Interviewer: The target is a DUF6314 domain-containing protein, or possibly one domain of it: MLGPSQAGSTTAGKWAVERQLHDRSAGTRGTFTGVVLFTPTGDDGIILREEGTMRWPTFTGPASREYLLRAADRPDALDVFFADGRPFHRMSFTPQANLDQHWCDPDTYRVAYTCEGPDAFSYTWDVSGPRKDLLLSSVLTRHG

The starting binder is a nanobody of 112 residues: EVQLVESGGGLVQAGGSLRLSCVASGIDISGDDMAWYRQPPGNERDWVATIDGGYTYYADSVKGRFTVSRDNAKNTLYLQMNSLEPEDTATYYCWDWFYGIWGQGTLVTVSS

In silico complex, binder last:
């Protein structure tokens, strides 16, 4: 089961990511393929770096982002922060606690995490707002 | 189609000002955290400024000189750069937090 100890304390890890993007308001679909690297820091944190290629029907281009992860006040969770230190959401694979949300006025971003096995996990972002209706589904598999 | 296009770069003397624009297509940036980054020649890309709802945040090196803003009617993010210094020379990139996408960049050169 993927958790804080598997993600950080035992191995810095490289993961393949495959993401489907569905803009339900526009009726369009895209993909993202890339890698995610979890790198322990010297201060009990983890840097999550994602980079790869975004593809839409008429656009292909690079995409990347970085988050900071820190142990939460529960052993089964990590708190996720933007690179500038602002809080974002909580990552957990425990079934009763695997959901969270982020408010970015006027839109709501809902995340759900699922453990797929010792070397795989998935998550979704379901986004709703006055002019947004998006579903992003990501599957991550460990490279080694 | 999701796309970010930067413009407004150019050559300016130290002490001068420039206003950069980033026009978004295919996404509504009014709800997104958006950021400016810059890449000096031969260096890594550095964070410059972020806009998150009504809040703005700045790297220490630009605080007080740069202002990030957006115009929702034009779906455009701006970076007003005042009191420019030669150390501000870089390619400036617009970035969307949720998709992680980057624009192509616009070059700013500050001469002494």
């Amino acid at each position: 089961m993927l958790g804080p100890s598997q993600a950080g304390s035992t191995t810095a890890g490289k993961w393949a990511v495959e993401r489907q993007l569905h803009d339900r308001s526009a009726g369009t679909r895209g993909t993202f393929t890339g890698v995610v690297l979890f790198t322990p820091t010297g201060d009990d944190g983890i840097i999550l770096r994602e980079e790869g290629t975004m593809r839409w029907p008429t656009f292909t281009g690079p995409a990347s982002r970085e988050y900071l992860l820190r142990a939460a006040d529960r052993p089964d969770a990590l708190d996720v922060f933007f690179a500038d230190g602002r809080p974002f959401h909580r990552m957990s694979f425990t079934p009763q606690a695997n959901l969270d949300q982020h408010w970015c006025d006027p839109d709501t971003y809902r995340v759900a995490y699922t453990c797929e096995g010792p070397d795989a996990f998935s998550y979704t972002w379901d986004v709703s707002g006055p002019r947004k209706d998006l579903l992003l589904s990501s599957v991550l598999t460990r490279h080694g | 189609e999701v796309q970010l296009v930067e413009s407004g770069g150019g050559l300016v003397q130290a002490g001068g000002s420039l206003r950069l624009s980033c026009v978004a297509s295919g996404i509504d940036i009014s709800g997104d955290d958006m950021a400016w980054y810059r890449q000096p020649p031969g260096n890594e890309r550095d964070w410059v400024a972020t806009i998150d709802g009504g809040y703005t945040y700045y790297a220490d090196s630009v605080k007080g000189r740069f202002t990030v803003s957006r115009d929702n009617a034009k779906n455009t993010l701006y970076l007003q750069m005042n009191s420019l210094e030669p150390e501000d020379t870089a390619t400036y990139y617009c970035w969307d937090w949720f998709y992680g996408i980057w624009g192509q960049g616009t070059l700013v050169t500050v001469s002494s």

Where do they meet?

Designer: All structures and effects on binding here are computed from a model's assessment of the interface, not measured. Numbering runs sequentially along each chain, without an antibody scheme. The binder's CDR3 lies against target strands rich in aromatic and aliphatic side chains, while acidic residues in CDR1 and CDR2 pair with target R86, R131 and K132.

Interviewer: What does W97L do in CDR3?

Designer: Binder W97 rests against target F82, F88, H102 and Y109. With leucine, predicted binding is weaker than for the starting design. The variant cannot be placed reliably, but leucine is probably too small to span this aromatic patch.

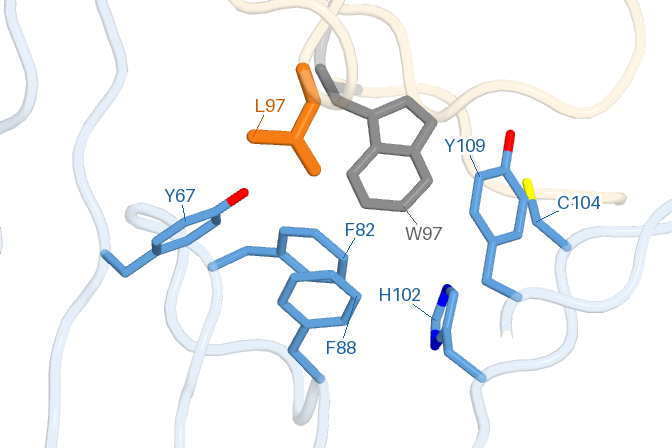
W97L is shown near target F82, F88, H102 and Y109, with the old side chain gray, the new one orange and target residues blue. In every panel, a dashed line is a polar contact in that particular model; the text follows the consensus of the predictions, so the two can differ.

Interviewer: And D52Y, in CDR2?

Designer: Binder D52 forms a salt bridge with target R86. Predicted binding is stronger with tyrosine, making this the best design so far. The ring lies against R86, and may suit the arginine's flat charged group while binder D33 still supplies an opposite charge. Elsewhere, binder E1 gains contacts with target W56 and the T58 backbone, and binder Y99 loses W56.

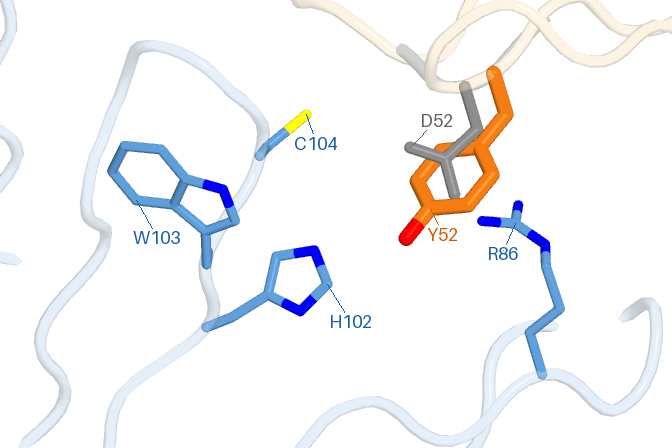
D52Y is shown with target R86, H102, W103 and C104.

Interviewer: With Y52 carried forward, what about G31F?

Designer: Binder G31, in CDR1, only grazes target C104, D105 and P106. The edit weakens predicted binding. Phenylalanine meets D105 and P106, and CDR3 gains some contacts, but binder E1 loses its hold on target W56 and T58. The local gain may come at the expense of fit elsewhere.

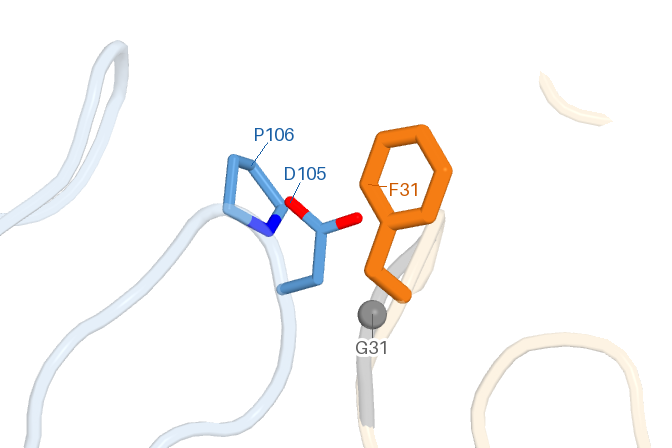
G31F is shown beside target D105 and P106.

Interviewer: How does F98Y fare?

Designer: Binder F98 nestles among target Y109, W125, V127 and L136, with a backbone hydrogen bond to R65. Predicted binding is far weaker. No dependable pose emerges, though the only addition is a hydroxyl, which suggests that this greasy pocket lacks room or a polar partner for it.

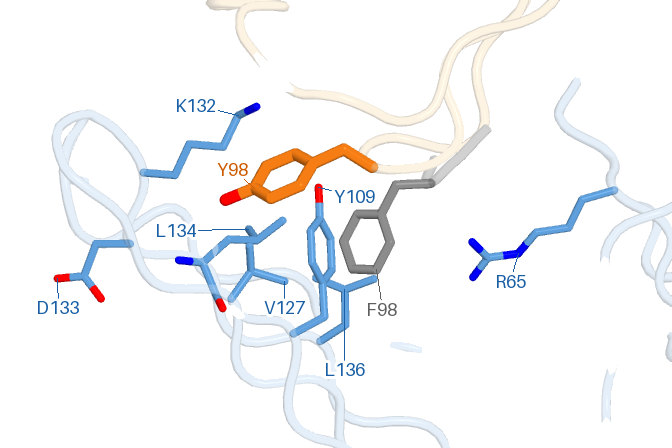
F98Y is shown among target R65, Y109, V127, L134 and L136.

Interviewer: What happens with D32E+Y57W+Y99H?

Designer: Binder D32 hydrogen-bonds to target Y109 and pairs with K132, close to the like charge of D107. Binder Y57 skims target R86, and binder Y99 leans on target L21 and M54. Together the edits give much weaker predicted binding, with no trustworthy placement. Histidine may be too polar for its patch, but its effect cannot be separated from the others.

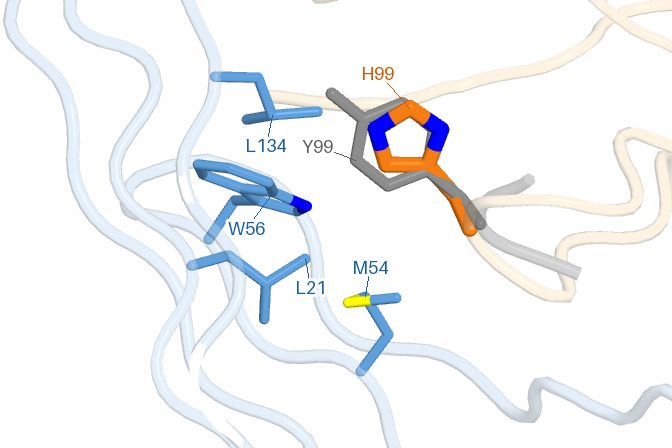
Y99H is shown with target L21, M54, W56 and L134.

Interviewer: And G31R+F98L+I101F?

Designer: Binder G31 lies at the edge of the target's P106 loop, binder F98 fills the hydrophobic pocket, and binder I101 touches target M54. Binding is predicted to be far weaker. The pose is uncertain, so contacts cannot tell us which edit is responsible.

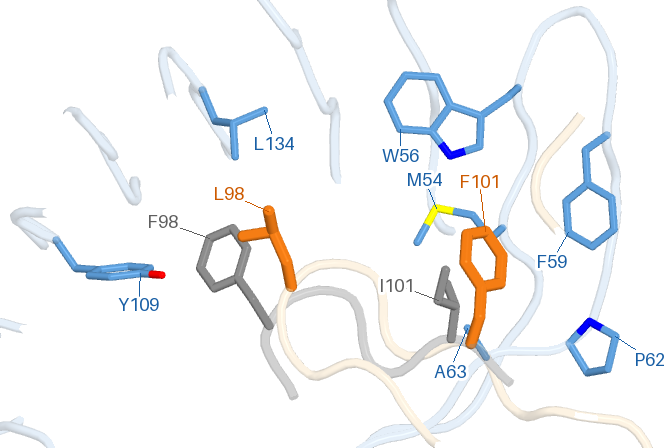
F98L and I101F are shown with target M54, W56, F59, Y109 and L134.

Interviewer: What does F98L do alone?

Designer: The binder's phenylalanine reaches target Y109, W125, V127 and L136. Leucine makes predicted binding weaker than in the best design so far. It keeps the backbone bond to target R65 and touches Y109, K132, L134 and L136, but misses W125 and V127. It probably leaves part of the pocket unfilled.

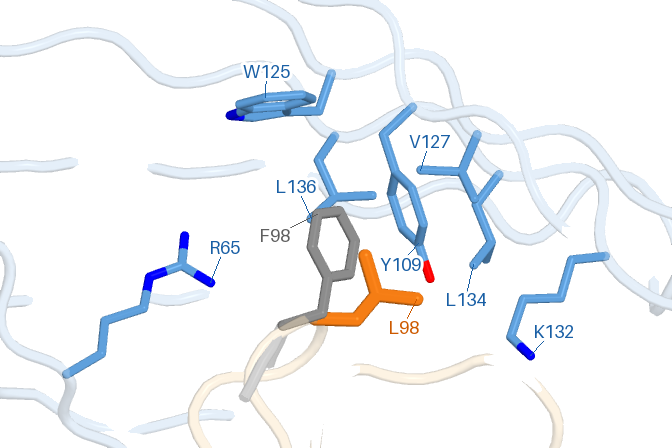
F98L is shown among target Y109, W125, V127, L134 and L136.

Interviewer: How about D32Q+Y52D+F98L?

Designer: Binder D32 engages target Y109 and K132, binder Y52 lies against target R86, and binder F98 occupies the pocket. This variant is predicted to bind more weakly, and its pose shifts. Glutamine keeps the Y109 hydrogen bond without the K132 salt bridge, aspartate pairs with R86 again, and leucine lacks target W125, V127 and the R65 backbone bond. Any of these changes could contribute.

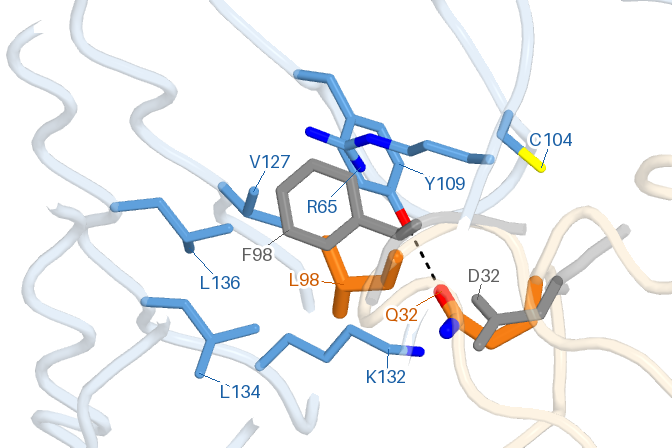
F98L and D32Q are shown with target R65, Y109, K132, L134 and L136.

Interviewer: What comes of W97M?

Designer: In the best design so far, binder W97 contacts target F82, F88 and Y109. Methionine gives weaker predicted binding and no settled pose. Since leucine also falls short, the patch seems to want a broad, flat ring, beyond mere hydrophobicity.

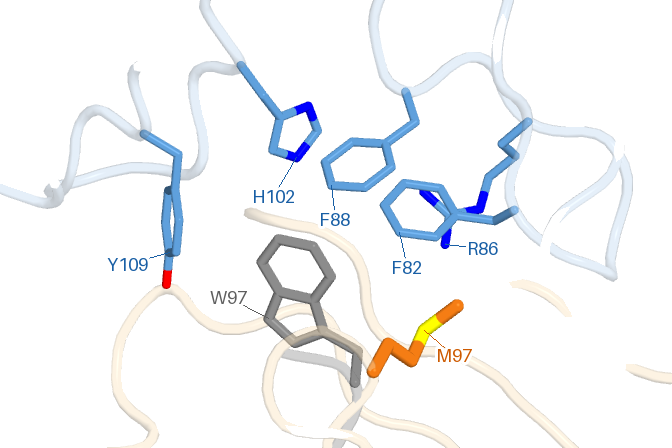
W97M is shown near target F82, F88, H102 and Y109.

Interviewer: And F98I?

Designer: This again replaces the binder ring that reaches target W125 and V127. Predicted binding comes out weaker. Like leucine, isoleucine keeps the bond to target R65 and meets Y109, K132, L134 and L136 while missing W125 and V127. Branching differently apparently cannot make up for the shorter reach.

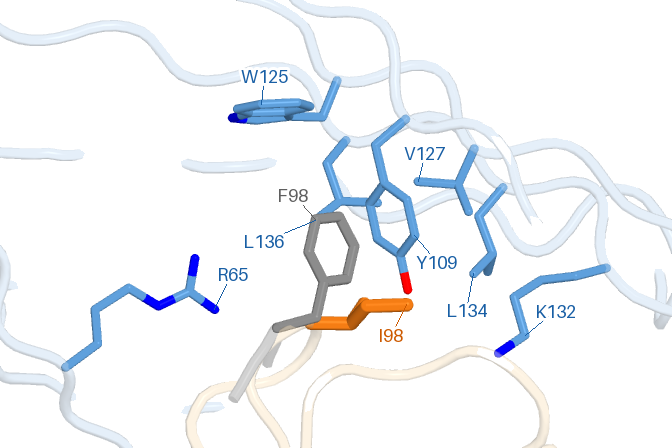
F98I is shown among target Y109, W125, V127, L134 and L136.

Interviewer: What is the effect of G31E?

Designer: Binder G31 makes only glancing contact with target C104, D105 and P106. Glutamate weakens predicted binding. It touches P106 and forms a salt bridge with target R131, but binder D28 no longer lies snugly against that arginine, and binder E1 loses contacts. Glutamate and phenylalanine both add local contacts without benefit, so a side chain here may disturb how the binder sits.

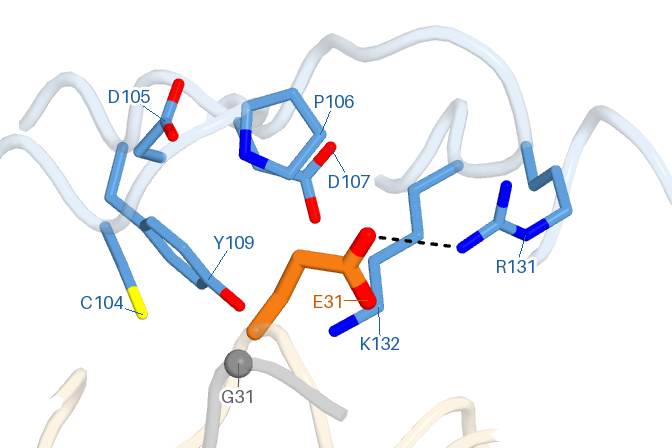
G31E is shown with target D105, P106, D107, R131 and K132.

Interviewer: What about D28N+D32R+D33P?

Designer: These binder aspartates in CDR1 pair with target R131, K132 and R86, respectively. Predicted binding becomes far weaker, and the arrangement is unresolved. Removing acids and adding an arginine opposite basic residues is a plausible cause, although proline could also distort the loop.

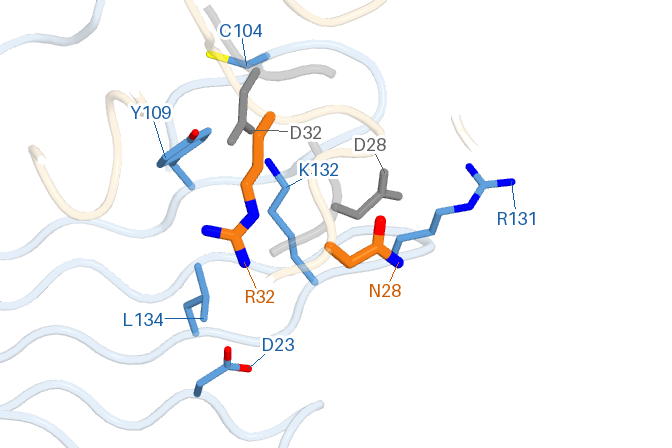
D32R and D28N are shown with target Y109, R131 and K132.

Interviewer: And D32A by itself?

Designer: Binder D32 bonds with target Y109 and K132, but sits near the negative D107. With alanine, predicted binding is weaker. The methyl group merely brushes target C104, so the lost hydrogen bond and salt bridge seem to outweigh any relief from repulsion.

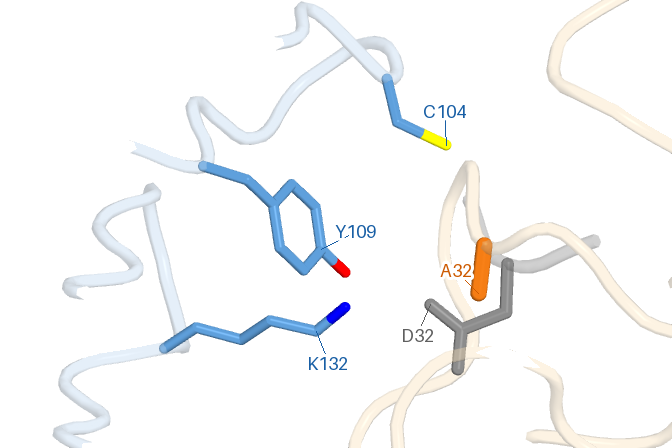
D32A is shown beside target C104, Y109 and K132.

Interviewer: How does D28K+G31H+I101G turn out?

Designer: Binder D28 pairs with target R131 and makes a backbone hydrogen bond to K132. Binder G31 borders target P106, and binder I101 contacts target M54. The prediction is much weaker binding, with no reliable pose. Lysine may be repelled by R131, but the other edits could matter as well.

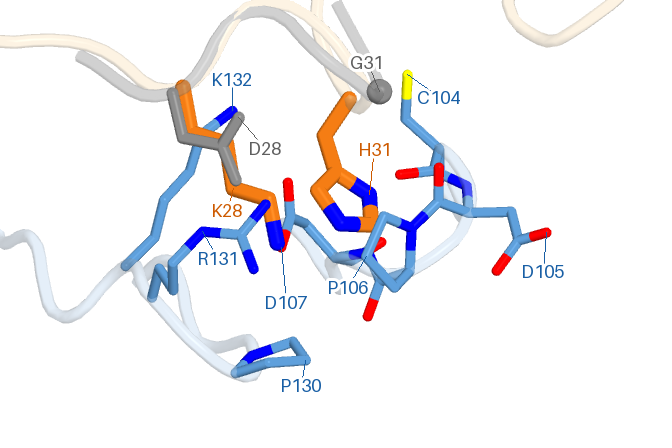
G31H and D28K are shown near target P106, R131 and K132, with the variant laid onto the earlier design's pose.

Interviewer: What happens with S30H+D33E+Y99F?

Designer: Binder S30 hydrogen-bonds to target R131, binder D33 pairs with target R86, and binder Y99 rests on target L21 and M54. Predicted binding strengthens, so these edits join Y52 in the best design so far. Histidine keeps the hydrogen bond and also lies against R131, glutamate preserves the salt bridge, and phenylalanine adds target L134. Binder W102 gains a backbone bond with target P62. Extending contacts while preserving their chemistry may explain the gain, but no single edit can take the credit.

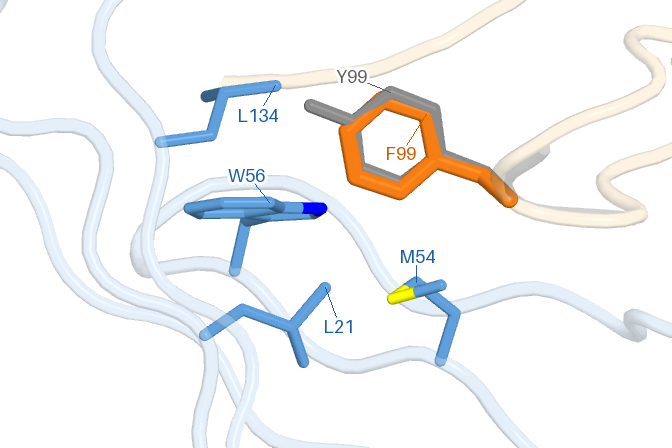
Y99F is shown with target L21, M54, W56 and L134.

Interviewer: On that background, what does G100P do?

Designer: Binder G100 makes a backbone-to-backbone hydrogen bond with S64 on a target strand. Proline leaves predicted binding far weaker. Its ring touches target S64 and R65, but the hydrogen bond is gone. Proline has no amide hydrogen and restricts backbone shape, either of which could spoil the pairing.

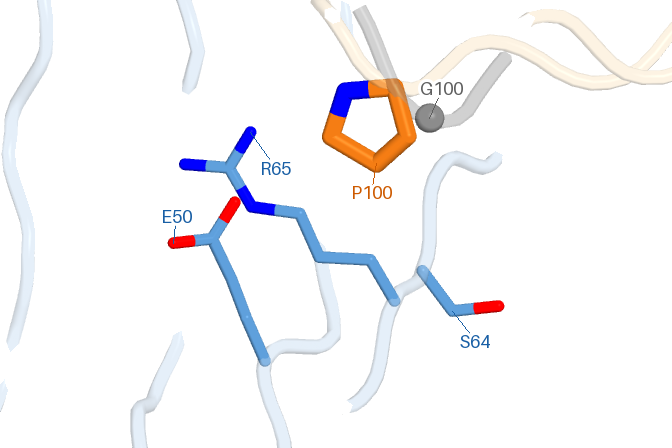
G100P is shown beside target E50, S64 and R65.

Interviewer: And Y52N+F98K+G100S?

Designer: Binder Y52 now only brushes target R86, W103 and C104. Binder F98 remains in its pocket, and binder G100 pairs with target S64. Far weaker binding is predicted, and the variant has no clear placement. Burying lysine in a hydrophobic pocket is likely to be costly, though this variant does not isolate it.

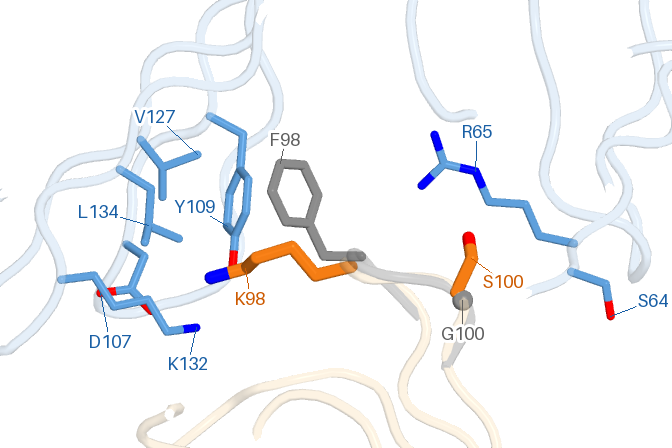
F98K and G100S are shown near target S64, R65, Y109 and V127, with the variant laid onto the earlier design's pose.

Interviewer: What about I101A?

Designer: In the best design so far, binder I101 leans on target F59. Alanine gives stronger predicted binding, and the edit is kept. It makes only light contact with target M54, P62 and A63. However, binder V2 now meets M54 and forms a backbone hydrogen bond to target W56, while binder E1 reaches target T28. The smaller side chain may let the binder's N-terminus settle closer.

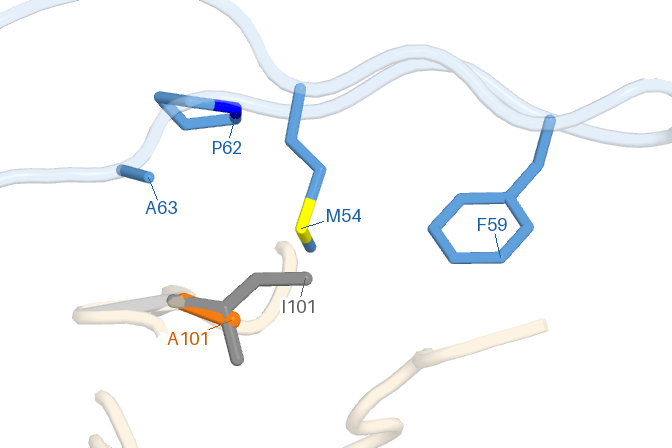
I101A is shown with target M54, F59, P62 and A63.

Interviewer: Which design is best overall?

Designer: It carries S30H+D33E+D52Y+Y99F+I101A, with a confidently modelled interface and far stronger predicted binding than the start. Its sequence is: EVQLVESGGGLVQAGGSLRLSCVASGIDIHGDEMAWYRQPPGNERDWVATIYGGYTYYADSVKGRFTVSRDNAKNTLYLQMNSLEPEDTATYYCWDWFFGAWGQGTLVTVSS

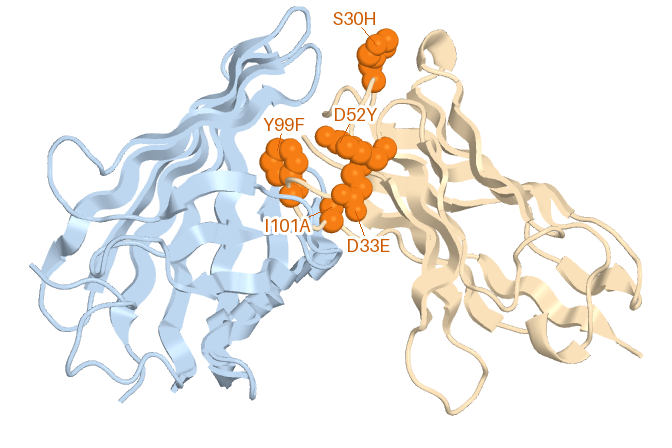
The whole final complex is shown with the target pale blue, the binder pale orange and side chains that differ from the start as orange spheres.

Interviewer: So what does this target want from a binder?

Designer: The predictions favor an aromatic CDR3 core: W97 against target F82, F88 and Y109, and F98 reaching target W125 and V127. They favor keeping binder G100 paired with target S64, a residue also held by binder W95 and W102. Alanine is preferred to isoleucine at binder position 101, and tyrosine to aspartate at 52, beside target R86.

Around the core, they favor acids at binder positions 28, 32 and 33, facing target R131, K132 and R86, with the clearest evidence for D32. Binder H30, E33 and F99, the last on the target's L21 and M54 patch, are supported as a set.

They argue against leucine or methionine at binder position 97, aliphatic residues or an added hydroxyl at 98, proline at 100, and phenylalanine or glutamate in place of G31.